# Designing a minibinder against a HicB-like antitoxin

The target is a HicB-like antitoxin domain-containing protein from Bacillota.

Target sequence: MVSAYPACFFKEETGYTVVFPDLNWLSTCGETLEEALAMAIDCLAGYLYTCEKEDIVFPSPSQMEKVNLEDIAEQLEISVKESFINIVSVCRRL

Starting binder sequence: NRIIEILEEVMKETKARAVKINAKYYIKFMQEGDRTAAFNVLQSIMKQYPKKKDELEEIFKEQ

This is the structural model for those sequences.
Amino acid sequence: MVSAYPACFFKEETGYTVVFPDLNWLSTCGETLEEALAMAIDCLAGYLYTCEKEDIVFPSPSQMEKVNLEDIAEQLEISVKESFINIVSVCRRL
Amino acid sequence: NRIIEILEEVMKETKARAVKINAKYYIKFMQEGDRTAAFNVLQSIMKQYPKKKDELEEIFKEQ
């Protein structure tokens, strides 16, 4: 089973801060794009595991077009420069 | 609440923006009574700021 969610990648001086708007602002980071993506995958997997364990319905993923990077950056006081949205997915055992 | 005190210290010490974001939202979610959302952001903090991982984990389990 594959679960996929949009994640906002905000460029830092080194690396990225990653924020999931559909997962209650769950955030992580990495010093490279590869590390940030790996940490994002790990965070998504953990979030869904907790939902599964507690019989909570998985959050509905937002449409990428509806995710407002500028609003999120303003809310979080982070630069929107060089930011982007990427779909983060995990393959889960049922 | 001991976890909130630790997180306030972490927010002052860390330069990691993700840790600051998760700490802010942990406090918000606990005030709202959403323990699941709070737990998820706390787990991310423990991964990004491991110096406090064991202490935070123990205190959260006792709550």

Nothing here is measured: all structures and effects on binding are computed predictions.

## The contact faces of helices 2 and 3

Problem: The first round changes the binder by A18L, I21W and N40T. In helix 2, A18 lies against the target's S27, T28 and C29, and I21 against its S27 and L76. In helix 3, N40 touches target Y47 and hydrogen-bonds to target T50. What happens?

Solution: The variant is a much poorer predicted binder, with no reliable placement on the target. Larger side chains at 18 and 21 may crowd the target's strand, though no single change can be blamed. The start remains the working design.

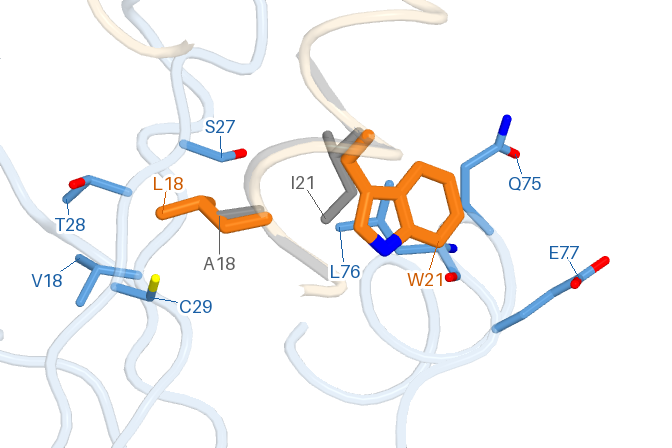
A18L and I21W are overlaid on the earlier pose, old side chains gray and new ones orange, with target residues including S27, T28, C29 and L76 in blue. Each close-up shows one of several predicted models, with close polar atoms joined by dashes; the text counts only contacts that most of the models share.

Problem: What about K24R, D34N, N40D and Q43V? Binder K24, D34 and Q43 only graze the target's Q75, N24 and T50, respectively, while N40 sits against its Y47 and T50.

Solution: This gives a poorer predicted binder, and its pose is uncertain. One possible cost is placing aspartate's charge at 40, where the target may shield it from water.

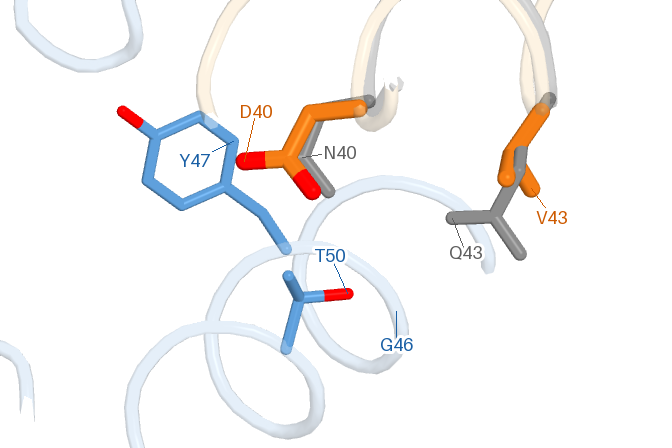
N40D and Q43V are laid onto the earlier pose beside target G46, Y47 and T50.

Problem: Binder Y25, in helix 2, rests against the target's W25. How does Y25L fare on its own?

Solution: Leucine makes a poorer predicted binder. No dependable pose shows its contacts, but this isolated change suggests that a broad aromatic ring suits the target's tryptophan better than a smaller, branched side chain.

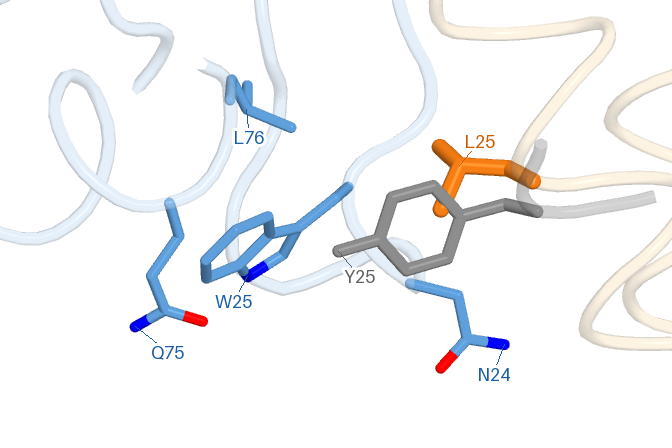
Y25L is shown with target N24, W25, Q75 and L76.

Problem: One helical turn along, binder F29 touches N24 in a target loop. What does adding a hydroxyl through F29Y do?

Solution: The result is a better predicted binder and becomes the working design. Y29 keeps the ring contact and hydrogen-bonds to the backbone of target N24. The gain probably comes from adding a polar anchor without giving up packing.

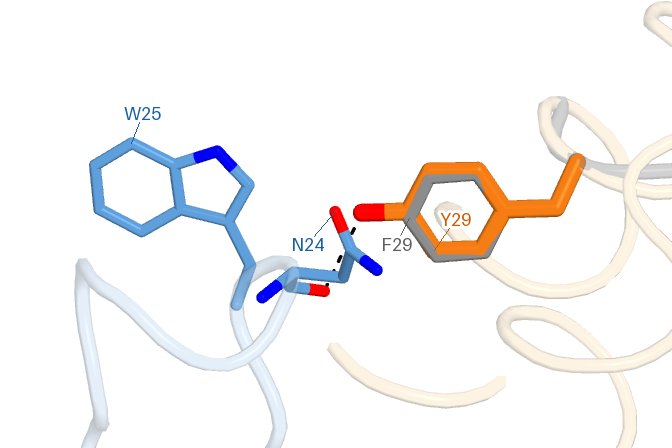
F29Y appears beside target N24 and W25.

Problem: This round combines Y25K, Y29F and Q31E. In the working design, Y25 touches target W25 and L76 and hydrogen-bonds to target Q75, Y29 bonds to the target's N24 backbone, and Q31 has no lasting partner. Which way does the prediction move?

Solution: The variant is a much poorer predicted binder. K25 retains only target W25, F29 lacks the hydrogen bond, and binder A37 loses target N24. The earlier single changes suggest that both the ring at 25 and the hydroxyl at 29 are missed.

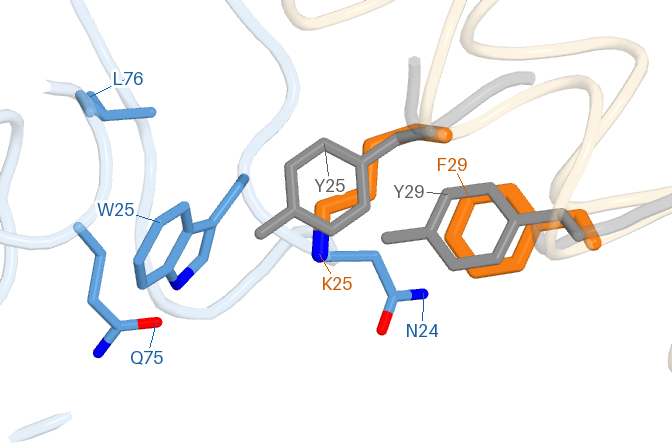
Y25K and Y29F are shown with target N24, W25, Q75 and L76.

Problem: What follows from R17D, A18I, Y25L and Q43Y? Binder R17 bonds to the target's E77 backbone and touches its I78. A18 faces target S27 through C29, Y25 meets target W25, Q75 and L76, and Q43 brushes target G46 and T50.

Solution: A much poorer predicted binder results, without a trustworthy pose. Y25L is already unfavorable alone. In addition, isoleucine may crowd the strand, and D17 may be repelled by target E12.

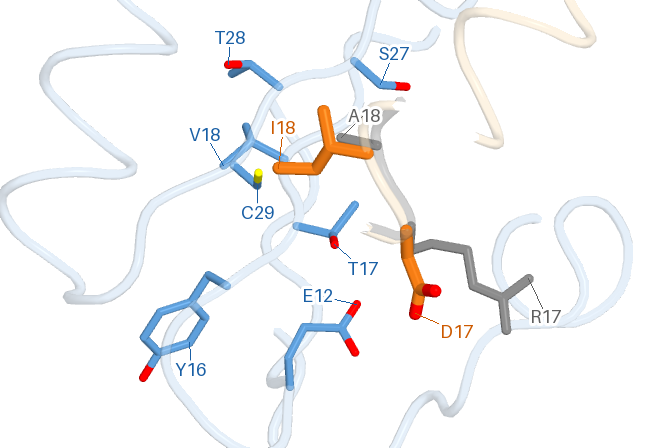
A18I and R17D are superimposed on the earlier pose near target E12, S27, T28 and C29.

## Helix 3 and the target's strand edge

Problem: Consider N22L, A37I, N40Q and K47L. Binder N22 hydrogen-bonds to the target's S27 backbone, A37 touches its N24, N40 meets its Y47 and T50, and K47 forms a salt bridge with its D42. How does this more hydrophobic set do?

Solution: It is a poorer predicted binder. L22 and I37 still touch target S27 and N24, Q40 bonds to target Y47 and reaches target I56, and L47 meets target C43. Despite other new contacts, the salt bridge goes, as do hydrogen bonds from binder positions 22, 29 and 36. Those losses may outweigh the gains.

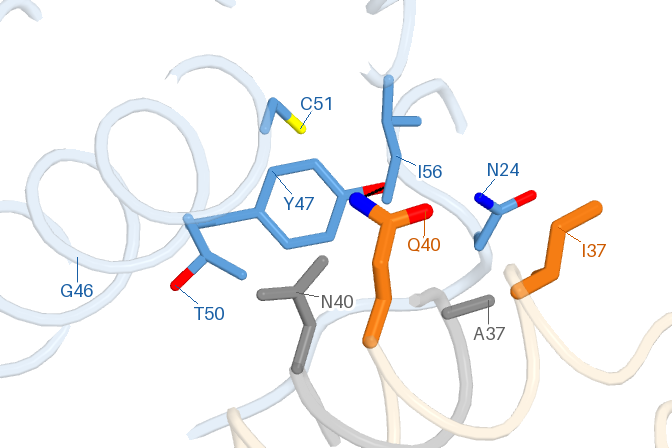
N40Q and A37I appear with target N24, Y47, T50 and I56.

Problem: Binder R17 contacts target E77 and I78, F39 skims target T50, and S44 hydrogen-bonds to the target's S27 backbone. What do R17P, F39Q and S44F do together?

Solution: They make a much poorer predicted binder whose position on the target is unresolved. Proline may disturb helix 2, and phenylalanine may not fit where serine approaches the strand.

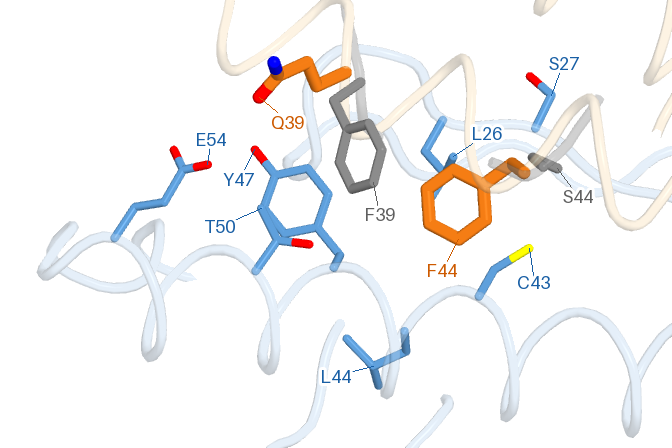
S44F and F39Q are laid onto the earlier pose near target L26, S27, Y47 and T50.

Problem: V41, in the binder's helix 3, leans on target L26. What does the extra carbon of V41L bring?

Solution: The variant is about as good a predicted binder as the working design, which keeps valine. L41 touches the same target leucine, apparently trading one hydrophobic contact for a similar one.

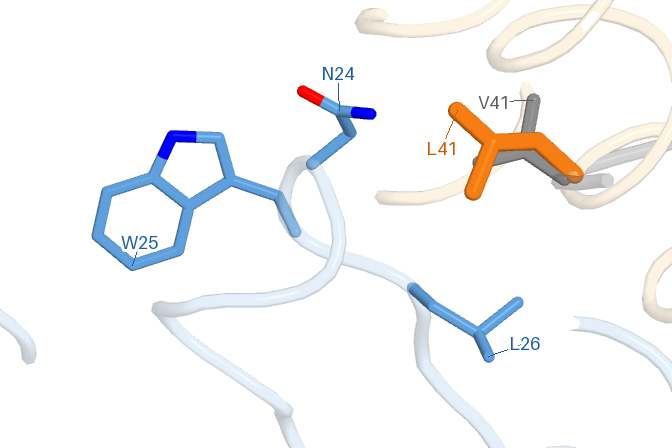
V41L is shown beside target N24, W25 and L26.

Problem: Next come N22Y, Y29F, F39R and N40V. Binder N22 and Y29 bond to the target's backbone at S27 and N24, F39 grazes its T50, and N40 contacts its Y47 and T50. What should we expect?

Solution: This is a much poorer predicted binder, with no pose firm enough to interpret. Removing the hydroxyl at 29 probably contributes, but the other changes cannot be separated.

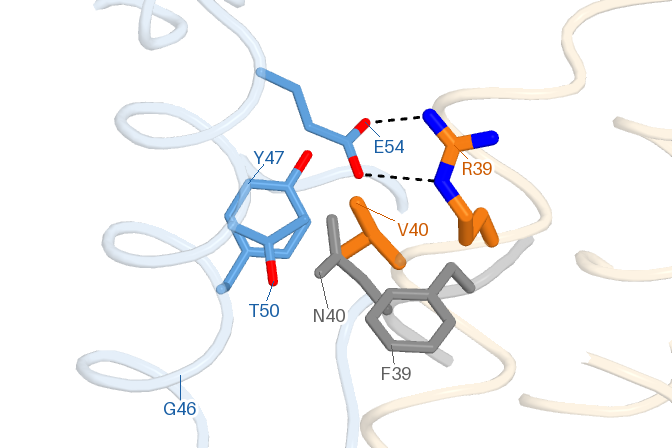
N40V and F39R appear with target G46, Y47, T50 and E54.

## Helix 2 along the target's strands

Problem: How do I21L, Y25F and Q43T fare? Binder I21 touches target S27 and L76. Y25 lies against target W25 and L76 and bonds to target Q75, while Q43 only brushes target G46 and T50.

Solution: Together they give a better predicted binder, and all enter the working design. L21 and F25 keep their packing partners, the bond to target Q75 disappears, and T43 makes no persistent contact. These contacts do not explain the gain, though they suggest that the ring at 25 matters more than its hydroxyl.

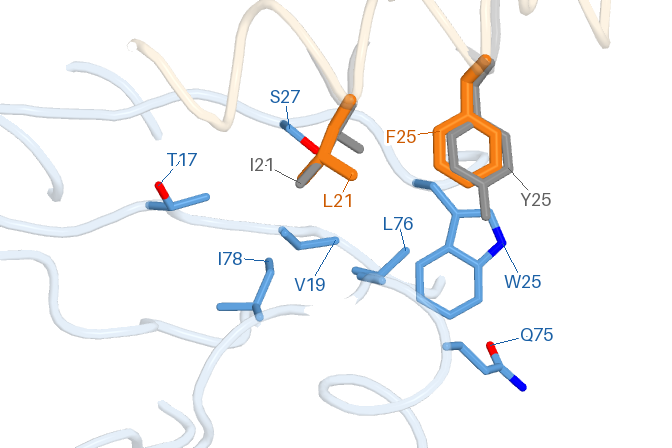
I21L and Y25F are shown with target W25, S27, Q75 and L76.

Problem: Now take R17H, A18F, N22S and Q48H. Binder R17 pairs with target E12 and touches target I78, A18 faces target S27 through C29, and N22 and Q48 hydrogen-bond to the target's S27 backbone and T28, respectively. What is the effect?

Solution: The variant is a much poorer predicted binder. H17 and F18 form backbone hydrogen bonds with the target, and H48 adds target C29 and M39. However, the salt bridge to target E12 goes, S22 disengages, and binder L21, T36 and A37 lose contacts. Bulk at 18 may shift the whole binder, gaining contacts locally at a cost elsewhere.

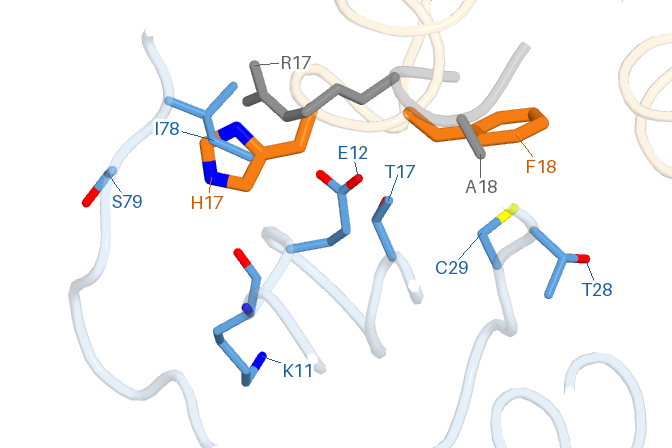
A18F and R17H appear near target E12, T17, T28, C29 and I78.

## Between the target's strand and helix

Problem: This round brings N22M, F25Y, N40L and I59A. Binder N22 bonds to the target's S27 backbone, F25 touches its W25 and L76, and N40 touches its Y47 and bonds to its T50. Binder I59, in helix 4, has no regular target contact. How does the set compare?

Solution: It is a much better predicted binder and becomes the working design. L40 nestles among target Y47, T50, C51 and I56, M22 touches target S27, and Y25 regains target Q75. Binder F39 and Q48 gain contacts, while A18, L21 and T36 lose some. Leucine plausibly suits the largely nonpolar patch better than asparagine, but the credit belongs to the whole set.

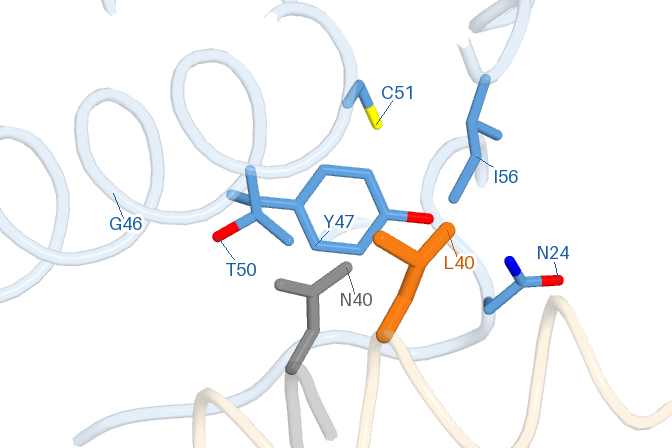
N40L is shown with target Y47, T50, C51 and I56.

Problem: In this working design, V41 only grazes target N24. What does V41L do here?

Solution: This time it yields a better predicted binder and is carried forward. L41 lightly touches target L23 through L26, binder M22 reaches target L26, and binder Y29 moves its hydrogen bond from the backbone of target N24 to the side chain. Since the same change was neutral earlier, its value seems to depend on its neighbors.

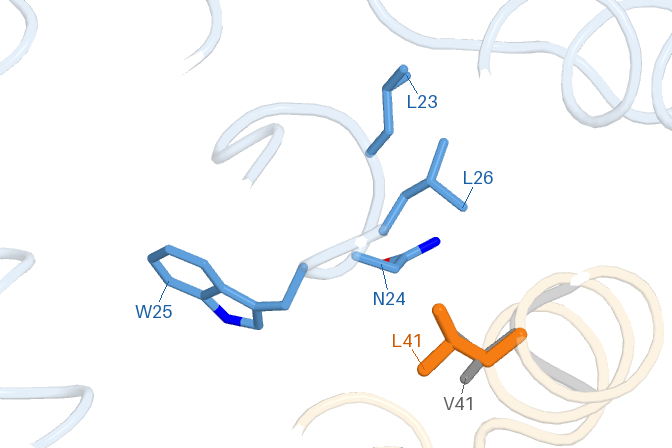
V41L appears beside target L23, N24, W25 and L26.

Problem: Binder K47 forms a salt bridge with target D42. What happens with K47R, which keeps the charge?

Solution: Arginine gives a comparable predicted binder, so lysine stays. R47 leaves target D42 to touch target G46 and hydrogen-bond to its backbone, perhaps an even exchange.

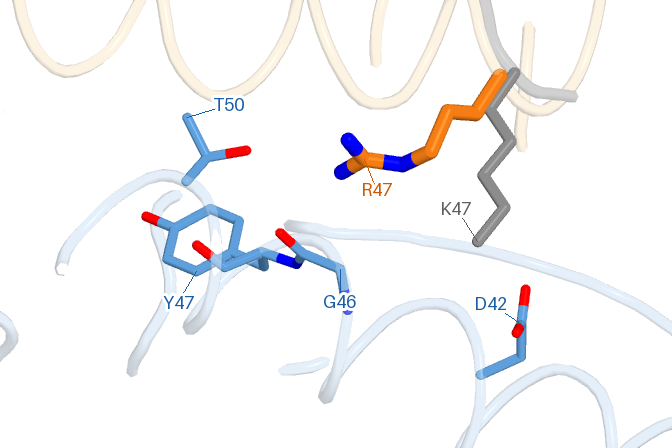
K47R is shown with target D42, G46, Y47 and T50.

Problem: What of L21F, Y25R, L40Y and Q48V? Binder L21 touches target L76, and Y25 meets target W25, Q75 and L76. L40 occupies the patch around target Y47, and Q48 hydrogen-bonds to the target's T28 and S27 backbone.

Solution: The outcome is a much poorer predicted binder that cannot be placed with confidence, and the working design stands. Tyrosine may be too large at 40, arginine removes the ring at 25, and valine's side chain cannot make the bonds of Q48.

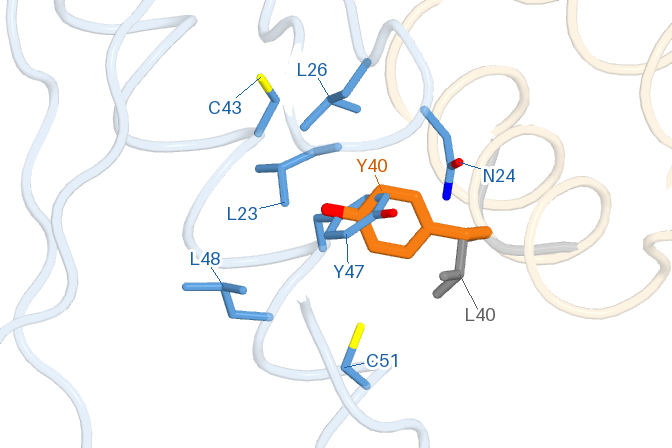
L40Y is overlaid on the earlier pose near target L26, C43, Y47 and C51.

## The whole interface

The best design comes from round 14 and is a much better predicted binder than the start, with a confidently modelled interface. It carries I21L, N22M, F29Y, N40L, V41L, Q43T and I59A.

Final binder sequence: NRIIEILEEVMKETKARAVKLMAKYYIKYMQEGDRTAAFLLLTSIMKQYPKKKDELEEAFKEQ

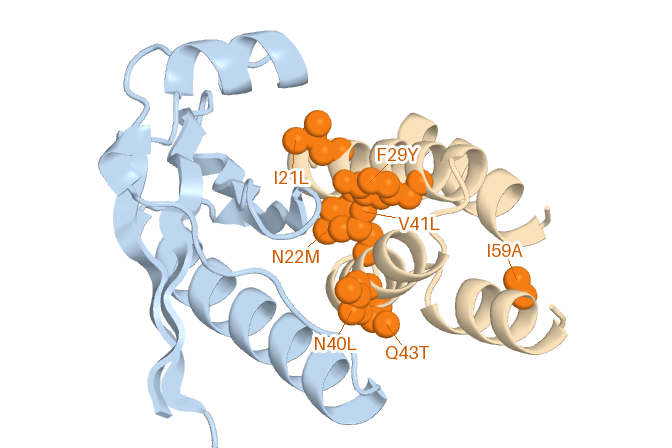
The final complex shows the target in pale blue and the binder in pale orange, with side chains that differ from the start as orange spheres.

On the binder's helix 2, the predictions favor an aromatic ring at 25 against target W25 and L76, and tyrosine at 29 to hydrogen-bond with target N24. Single changes support both. Grouped changes point, less firmly, to arginine at 17 near target E12, a small residue at 18 against the strand, and leucine and methionine at 21 and 22.

On helix 3, they favor leucine at 40, with F39 beside it, against the target's T50 and I56 region, and in that setting leucine at 41. The best design also keeps Q48 bonding to target S27 and T28, and a positive residue at 47, where lysine and arginine do about equally well.

The predictions disfavor losing the ring at 25 or the hydroxyl at 29. Bulk at 18 or 44, replacing R17, and threonine, aspartate, glutamine, valine or tyrosine at 40 also occur only in poorer predicted binders, though always alongside other changes.